# Shaping a nanobody against an Agromyces DUF1918 protein

A tyrosine stands out on the strands of this target, a DUF1918 domain-containing protein from Agromyces. It shares the site with two phenylalanines, a leucine and a valine, while acidic and basic side chains lie nearby. The binder is a nanobody (VHH) of 119 residues. All structures and binding effects described here come from computation, and none has been measured.

Target sequence, which may be a single domain of the protein: MEVIELRQTRELAAGDTLVNVHGRRFEVTKLVRVGRGIRVHYLTPEGDPGFFTAAPDAMSRVAAPIVVGSHAA

Starting nanobody: QVQLVESGGGLVQPGGSLRLSCAASGSISSFYSVGWYRQAPGEQRESVASMTSSGTTSYADSVKGRFTISRDNAKNTVALQMNSLKPEDTAVYYCHANRMTFLTSTDYWGQGTQVTVSS

This is the structural model for those sequences.
Amino acid sequence: MEVIELRQTRELAAGDTLVNVHGRRFEVTKLVRVGRGIRVHYLTPEGDPGFFTAAPDAMSRVAAPIVVGSHAA
Amino acid sequence: QVQLVESGGGLVQPGGSLRLSCAASGSISSFYSVGWYRQAPGEQRESVASMTSSGTTSYADSVKGRFTISRDNAKNTVALQMNSLKPEDTAVYYCHANRMTFLTSTDYWGQGTQVTVSS
Repeated sequence: MEVIELRQTRELAAGDTLVNVHGRRFEVTKLVRVGRGIRVHYLTPEGDPGFFTAAPDAMSRVAAPIVVGSHAA
Repeated sequence: QVQLVESGGGLVQPGGSLRLSCAASGSISSFYSVGWYRQAPGEQRESVASMTSSGTTSYADSVKGRFTISRDNAKNTVALQMNSLKPEDTAVYYCHANRMTFLTSTDYWGQGTQVTVSS
């Protein structure tokens, strides 16, 4: 069971799952600082690489499993 | 730049069959979805059949059981087999593909191929 949470861009890590406005899931592969922003690299479900750049405190939608202090899967 | 080119349209009698083909200039496996739309004169363009990258198909109710979408990754093509054609199937048929990134959803369209079902 997964939930959608908001997470600051600076708190993303490789392996996280981003969810776009259409509900599609994208796997984060790396983060790179670019000036005052962070370039978030990802893979599409089709396996293609992509990226976007956001402010470190910008909120991203992340699919996260319910693990500690929550219901068990 | 993605280009889609349809072929296989034409004039056919009611009850006949046609097979439409769409050749893509880019890798078809990179699209979130591929499919076919149609538009009759004076009407809105409507979805006929689609297939997602995972292989899930969807059909308009009016064509279920008569039309079949397929793809050939080696030839980089999408096909629509149209059987038991009816006059109401008359339209321009468009190949469609969608590429979805995290921030964007981009639709690509072919130029269309005319299908006319008439006695």

Numbering runs sequentially along each chain, without an antibody scheme. In the starting model, all three of the nanobody's binding loops meet the target. In CDR1, Ser30 hydrogen-bonds to target Asp48 and Tyr32 rests against target Arg24. In CDR2, Ser53 hydrogen-bonds to target Glu46. CDR3 supplies Met100, Thr101, Phe102 and Leu103, with Phe102 lying against the tyrosine, target Tyr42.

Each round mutates the nanobody and compares the result with the baseline, the best design so far.

## Round 1: Ser53Lys

What does lysine do in place of this CDR2 serine? Ser53Lys is predicted to be very harmful. The serine sits against target Glu46 and hydrogen-bonds to it, whereas the variant has no reliable bound arrangement. Opposite charges might seem a natural match, but lysine is probably too long for a spot where a short hydroxyl already reaches its partner.

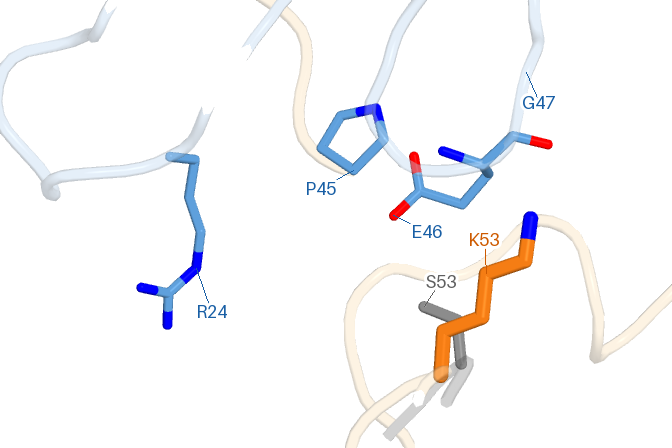
Ser53Lys near target Arg24 and Glu46, with the old side chain in gray, the new one in orange and target residues in blue. Each close-up shows one of several predicted models, with close polar atoms joined by dashes; a bond that most other predictions lack is treated as absent in the text.

## Round 2: Phe102Val

How does valine compare with phenylalanine in CDR3? Phe102Val gives a much poorer predicted binder. Phe102 nestles among target Leu18, Val19, Asn20, Phe26, Tyr42 and Phe52, and its backbone hydrogen-bonds to Asn20 and Tyr42. With valine, the model cannot place the nanobody with confidence. Valine is hydrophobic too, but likely too small to span this broad patch.

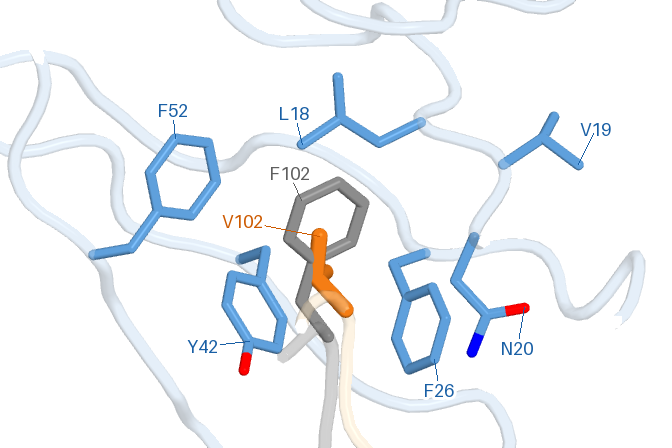
Phe102Val with target Leu18, Phe26, Tyr42 and Phe52.

## Round 3: Ser30Ile

What follows when a CDR1 serine becomes isoleucine? Ser30Ile is predicted to be harmless, though no real gain, so the baseline stays. The hydrogen bond to target Asp48 gives way to simple packing against the same residue. This suggests that the bond is dispensable, perhaps because water can satisfy the aspartate just as well.

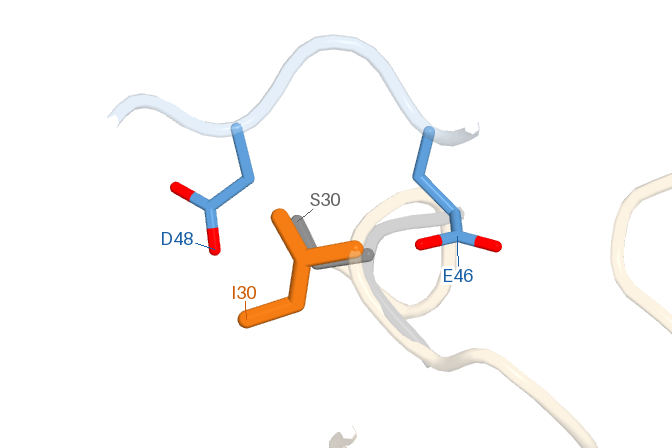
Ser30Ile beside target Glu46 and Asp48.

## Round 4: Ser30Thr

And with threonine at that position? Ser30Thr is predicted to be harmful. Threonine keeps a hydroxyl that could in principle bond to target Asp48 as serine does, yet the variant's placement is uncertain. The contacts do not explain why it fares worse than the larger isoleucine.

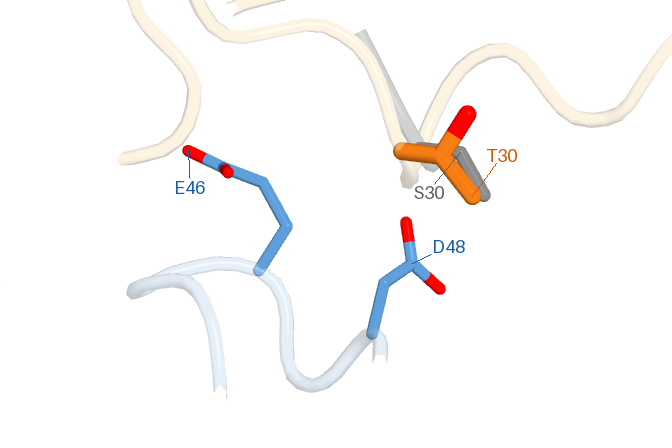
Ser30Thr beside target Glu46 and Asp48.

## Round 5: Ser30Glu, Tyr32Trp and Phe102Leu

How do two CDR1 mutations combine with one in CDR3? Ser30Glu, Tyr32Trp and Phe102Leu together make a far poorer predicted binder, with no dependable pose. Glutamate would bring negative charge toward target Asp48, tryptophan enlarges the ring that lies on target Arg24, and leucine removes the ring from the hydrophobic patch. Any of these could contribute, and this round cannot separate them.

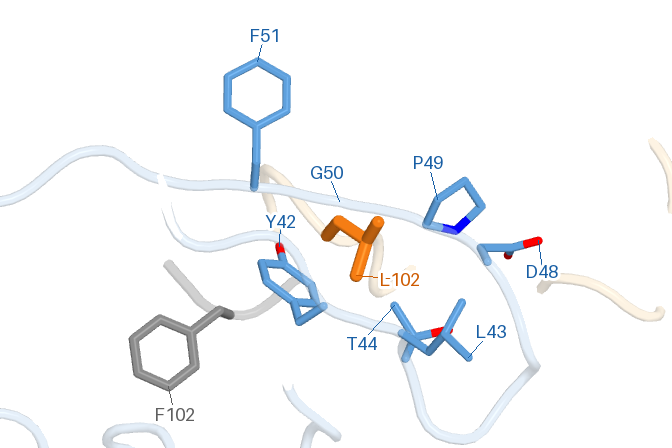
Phe102Leu, with the variant laid onto the earlier design's pose, near target Tyr42, Thr44, Asp48 and Phe51.

## Round 6: Phe31Arg

What is the effect of arginine at CDR1 position 31? Phe31Arg is predicted to be strongly harmful. The original phenylalanine only grazes target Glu46, and the variant has no trustworthy pose in which to look for a salt bridge. With so little direct contact to lose, the cause may lie in how a long, charged side chain fits the loop itself.

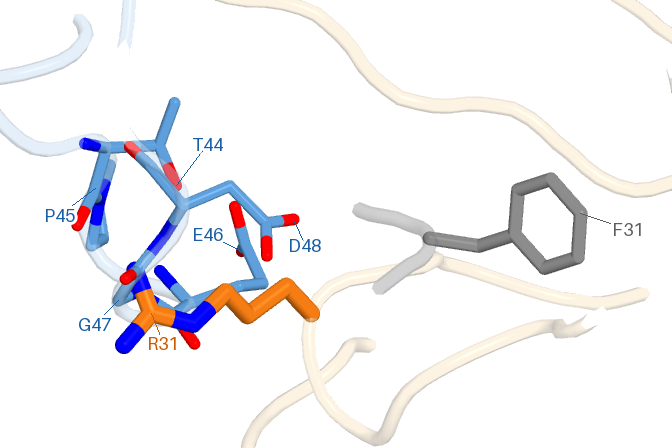
Phe31Arg, with the variant laid onto the earlier design's pose, near target Thr44, Glu46 and Asp48.

## Round 7: Phe31Trp

How does tryptophan fare in the same place? Phe31Trp yields a poorer predicted binder, though the drop is smaller than with arginine. Phenylalanine's faint contact with target Glu46 is replaced by an unsettled model of the complex. The larger ring system may be awkward for CDR1 to accommodate.

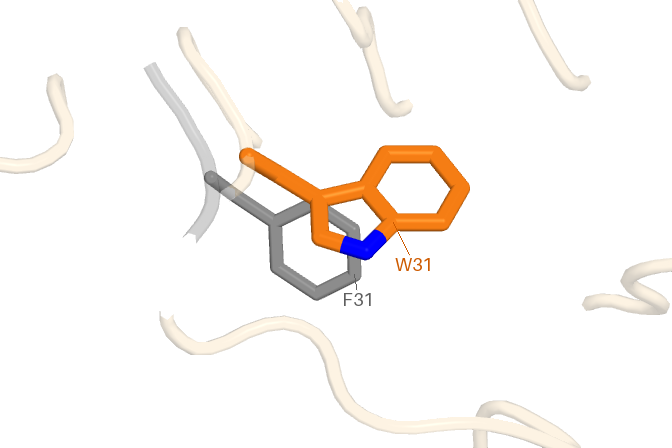
Phe31Trp, with no target residue close enough to be drawn.

## Round 8: Phe31Tyr, Ser53Lys and Leu103Ile

What comes of one mutation in each loop? The combination of Phe31Tyr, Ser53Lys and Leu103Ile is predicted to be very harmful, and leaves the binding mode unresolved. Tyrosine adds a hydroxyl at the fringe of the site, and isoleucine reshapes the side chain that leans on target Phe52. Ser53Lys, next to target Glu46, was very damaging alone, so little can be concluded about the other two.

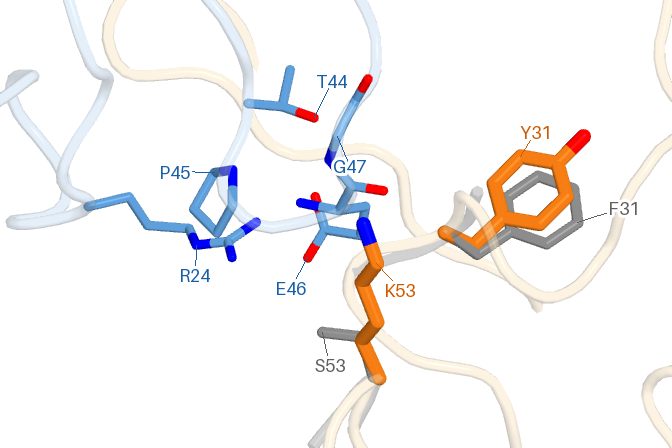
Ser53Lys and Phe31Tyr, with the variant laid onto the earlier design's pose, near target Arg24, Thr44 and Glu46.

## Round 9: Phe31Met

What does methionine do at position 31? Phe31Met is predicted to be helpful, and the variant becomes the baseline. Like phenylalanine, methionine only brushes target Glu46, so direct contacts do not account for the gain. A slim, flexible, uncharged side chain may suit the loop better than a ring or an arginine.

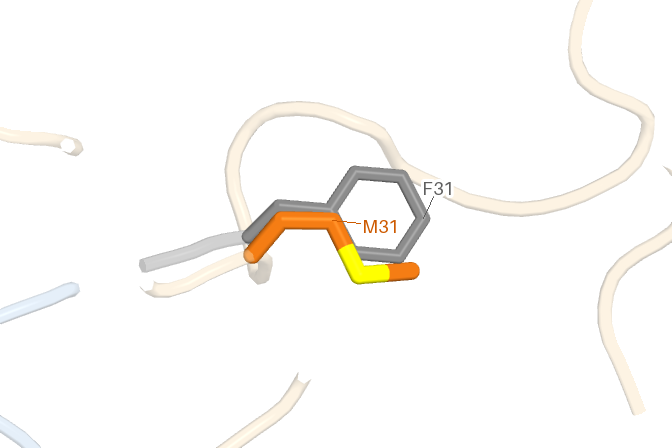
Phe31Met, with no target residue close enough to be drawn.

## Round 10: Phe102Tyr

How does tyrosine compare with phenylalanine at CDR3 position 102? Phe102Tyr produces a better predicted binder and is carried forward with Met31. The ring still lies against target Leu18, Asn20, Phe26, Tyr42 and Phe52, and regains a contact with Val19 that the previous baseline lacks. The residue's backbone keeps its hydrogen bond to target Tyr42 but loses the one to Asn20.

The new hydroxyl reaches the backbone of target Arg61. Tyrosine therefore seems to offer both a ring that covers the hydrophobic patch and a polar tip that finds a partner at its edge.

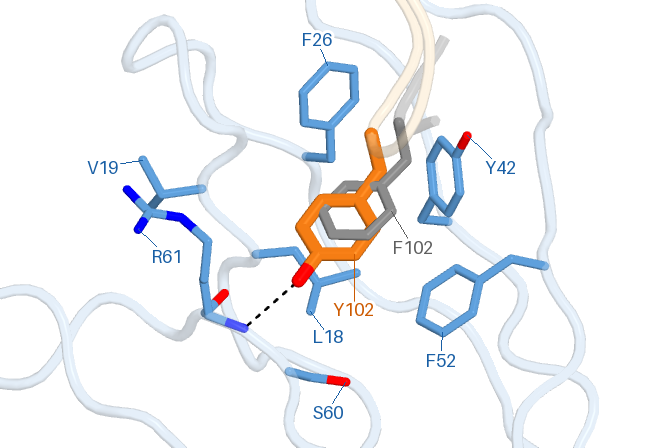
Phe102Tyr among target Leu18, Phe26, Tyr42, Phe52 and Arg61.

## Round 11: Ser30Thr

What does threonine at position 30 do on this baseline? Ser30Thr is again predicted to be harmful. This time the complex is well enough defined to show threonine touching target Asp48 without serine's hydrogen bond. Isoleucine gives up that bond at no evident cost in round 3, so its loss is an incomplete explanation.

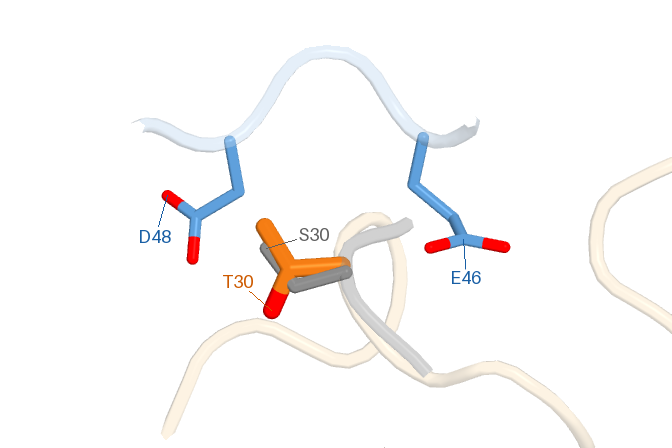
Ser30Thr near target Glu46 and Asp48.

## Round 12: Ser53Val, Tyr102Phe and Leu103Arg

How does the design respond to a CDR2 mutation plus two in CDR3? With Ser53Val, Tyr102Phe and Leu103Arg, it is a much poorer predicted binder and has no convincing pose. Valine cannot hydrogen-bond to target Glu46, phenylalanine lacks the hydroxyl that reaches target Arg61, and arginine puts a charge where leucine meets target Phe52. The reversion undoes a known gain in the predictions, but each mutation's share of the loss is unknown.

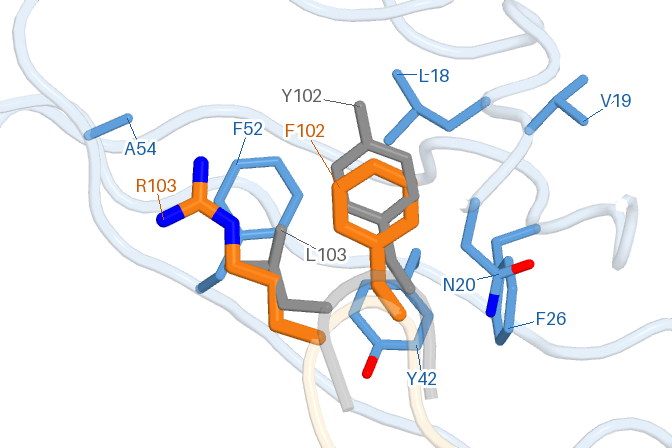
Tyr102Phe and Leu103Arg with target Leu18, Phe26, Tyr42 and Phe52.

## Round 13: Ser30Asn

What about asparagine at position 30? Ser30Asn makes a poorer predicted binder. Although its amide can donate hydrogen bonds, it merely rests against target Asp48, where serine forms one. As with threonine, a polar group may be costly when it sits at the interface without bonding to the target, a cost that isoleucine would avoid.

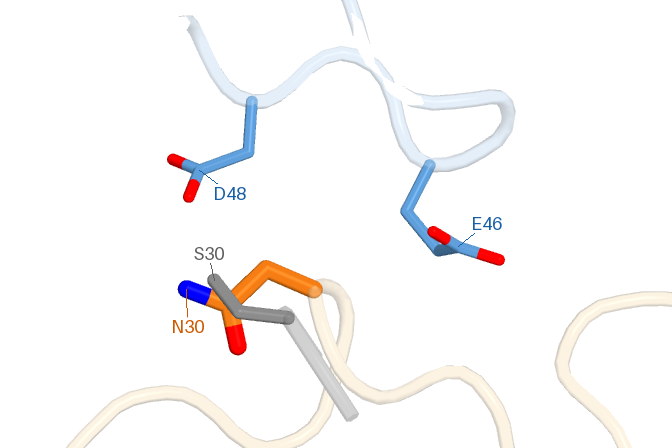
Ser30Asn beside target Glu46 and Asp48.

## Round 14: Tyr102Lys

What happens with lysine at position 102? Tyr102Lys is predicted to be severely harmful, and no clear bound pose emerges. Lysine lacks the flat ring that tyrosine sets against target Phe26, Tyr42 and Phe52, and it would carry a charge into largely nonpolar surroundings. Taken with the valine result, this points to a need for aromatic bulk.

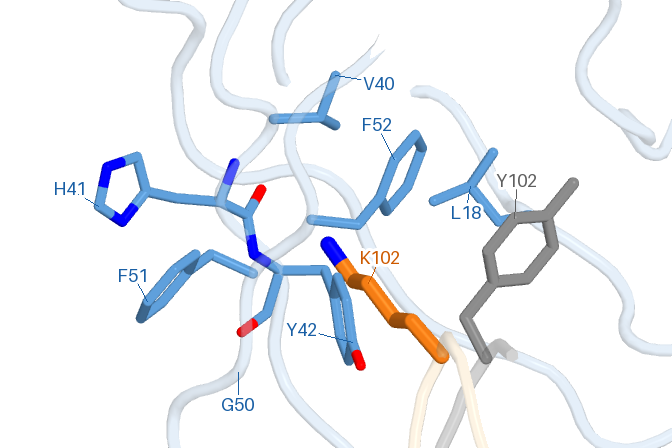
Tyr102Lys, with the variant laid onto the earlier design's pose, near target Leu18, Tyr42 and Phe52.

## Round 15: Tyr32Trp, Ser53Val and Met100Leu

What do these three mutations, spread across the loops, do together? Tyr32Trp, Ser53Val and Met100Leu give a far poorer predicted binder whose position on the target is uncertain. In the baseline, Tyr32 and Met100 both contact target Arg24, and Met100 also touches target His22. A bigger ring and a branched chain may disturb that fit, while valine removes the hydroxyl that bonds to target Glu46. None is tested alone.

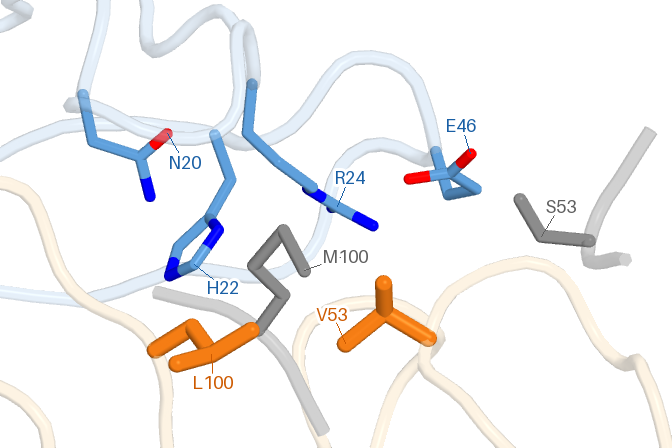
Met100Leu and Ser53Val with target Asn20, His22, Arg24 and Glu46.

## Round 16: Ser30Val, Arg99Trp and Thr101Gly

What results from one CDR1 mutation and two in CDR3? Ser30Val, Arg99Trp and Thr101Gly together are predicted to be very helpful, and all three enter the baseline. Arg99 has no consistent contact with the target, whereas tryptophan lies against target Thr44 and Gly50 and hydrogen-bonds to Asp48. Val30 trades serine's hydrogen bond for packing on that aspartate, much as isoleucine does.

Gly101 preserves the backbone hydrogen bond to target Asn20, which needs no side chain, and may let the loop bend more freely. The tryptophan's added contacts are a plausible source of the gain, but the credit belongs to the set because no variant isolates them.

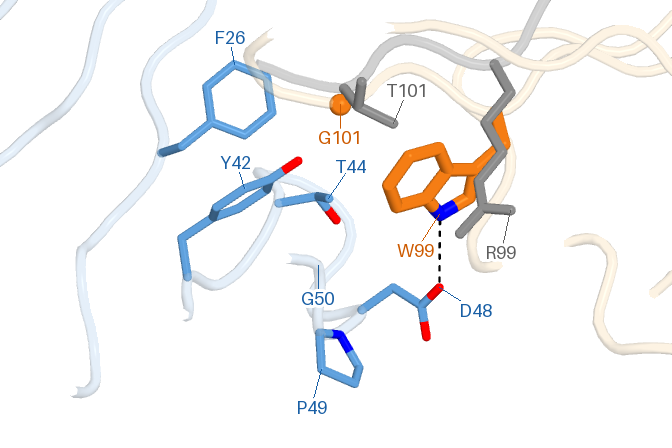
Arg99Trp and Thr101Gly with target Tyr42, Thr44, Asp48 and Gly50.

## The resulting design

The best design overall carries Ser30Val, Phe31Met, Arg99Trp, Thr101Gly and Phe102Tyr. It is a far better predicted binder than the starting nanobody, and its interface is modelled with confidence.

Final nanobody: QVQLVESGGGLVQPGGSLRLSCAASGSISVMYSVGWYRQAPGEQRESVASMTSSGTTSYADSVKGRFTISRDNAKNTVALQMNSLKPEDTAVYYCHANWMGYLTSTDYWGQGTQVTVSS

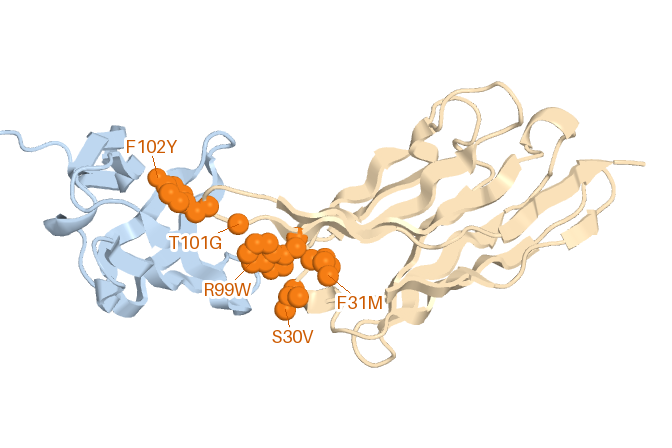
The whole final complex, with the target in pale blue, the nanobody in pale orange and the side chains that differ from the start as orange spheres.

## What this target wants from a binder

The predictions favor an aromatic residue at binder position 102, covering the patch formed by target Leu18, Val19, Phe26, Tyr42 and Phe52. Tyrosine is the best of those tried, probably because it also bonds to the backbone of target Arg61. They further favor the combination of binder Trp99, reaching target Thr44, Asp48 and Gly50, with Gly101 and a nonpolar Val30. At the margin, they prefer methionine at binder position 31.

The favored design keeps the small hydroxyl of binder Ser53 at target Glu46. It also retains binder Tyr32 and Met100 against target Arg24, and Leu103 against target Phe52, although these three are only ever changed in groups, so their individual needs remain open.

The predictions argue against valine or lysine at binder position 102, threonine or asparagine at 30, and tryptophan at 31. They also discourage arginine at 31 and lysine at 53, even though target Glu46 lies nearby: an opposite charge alone does not make a side chain fit.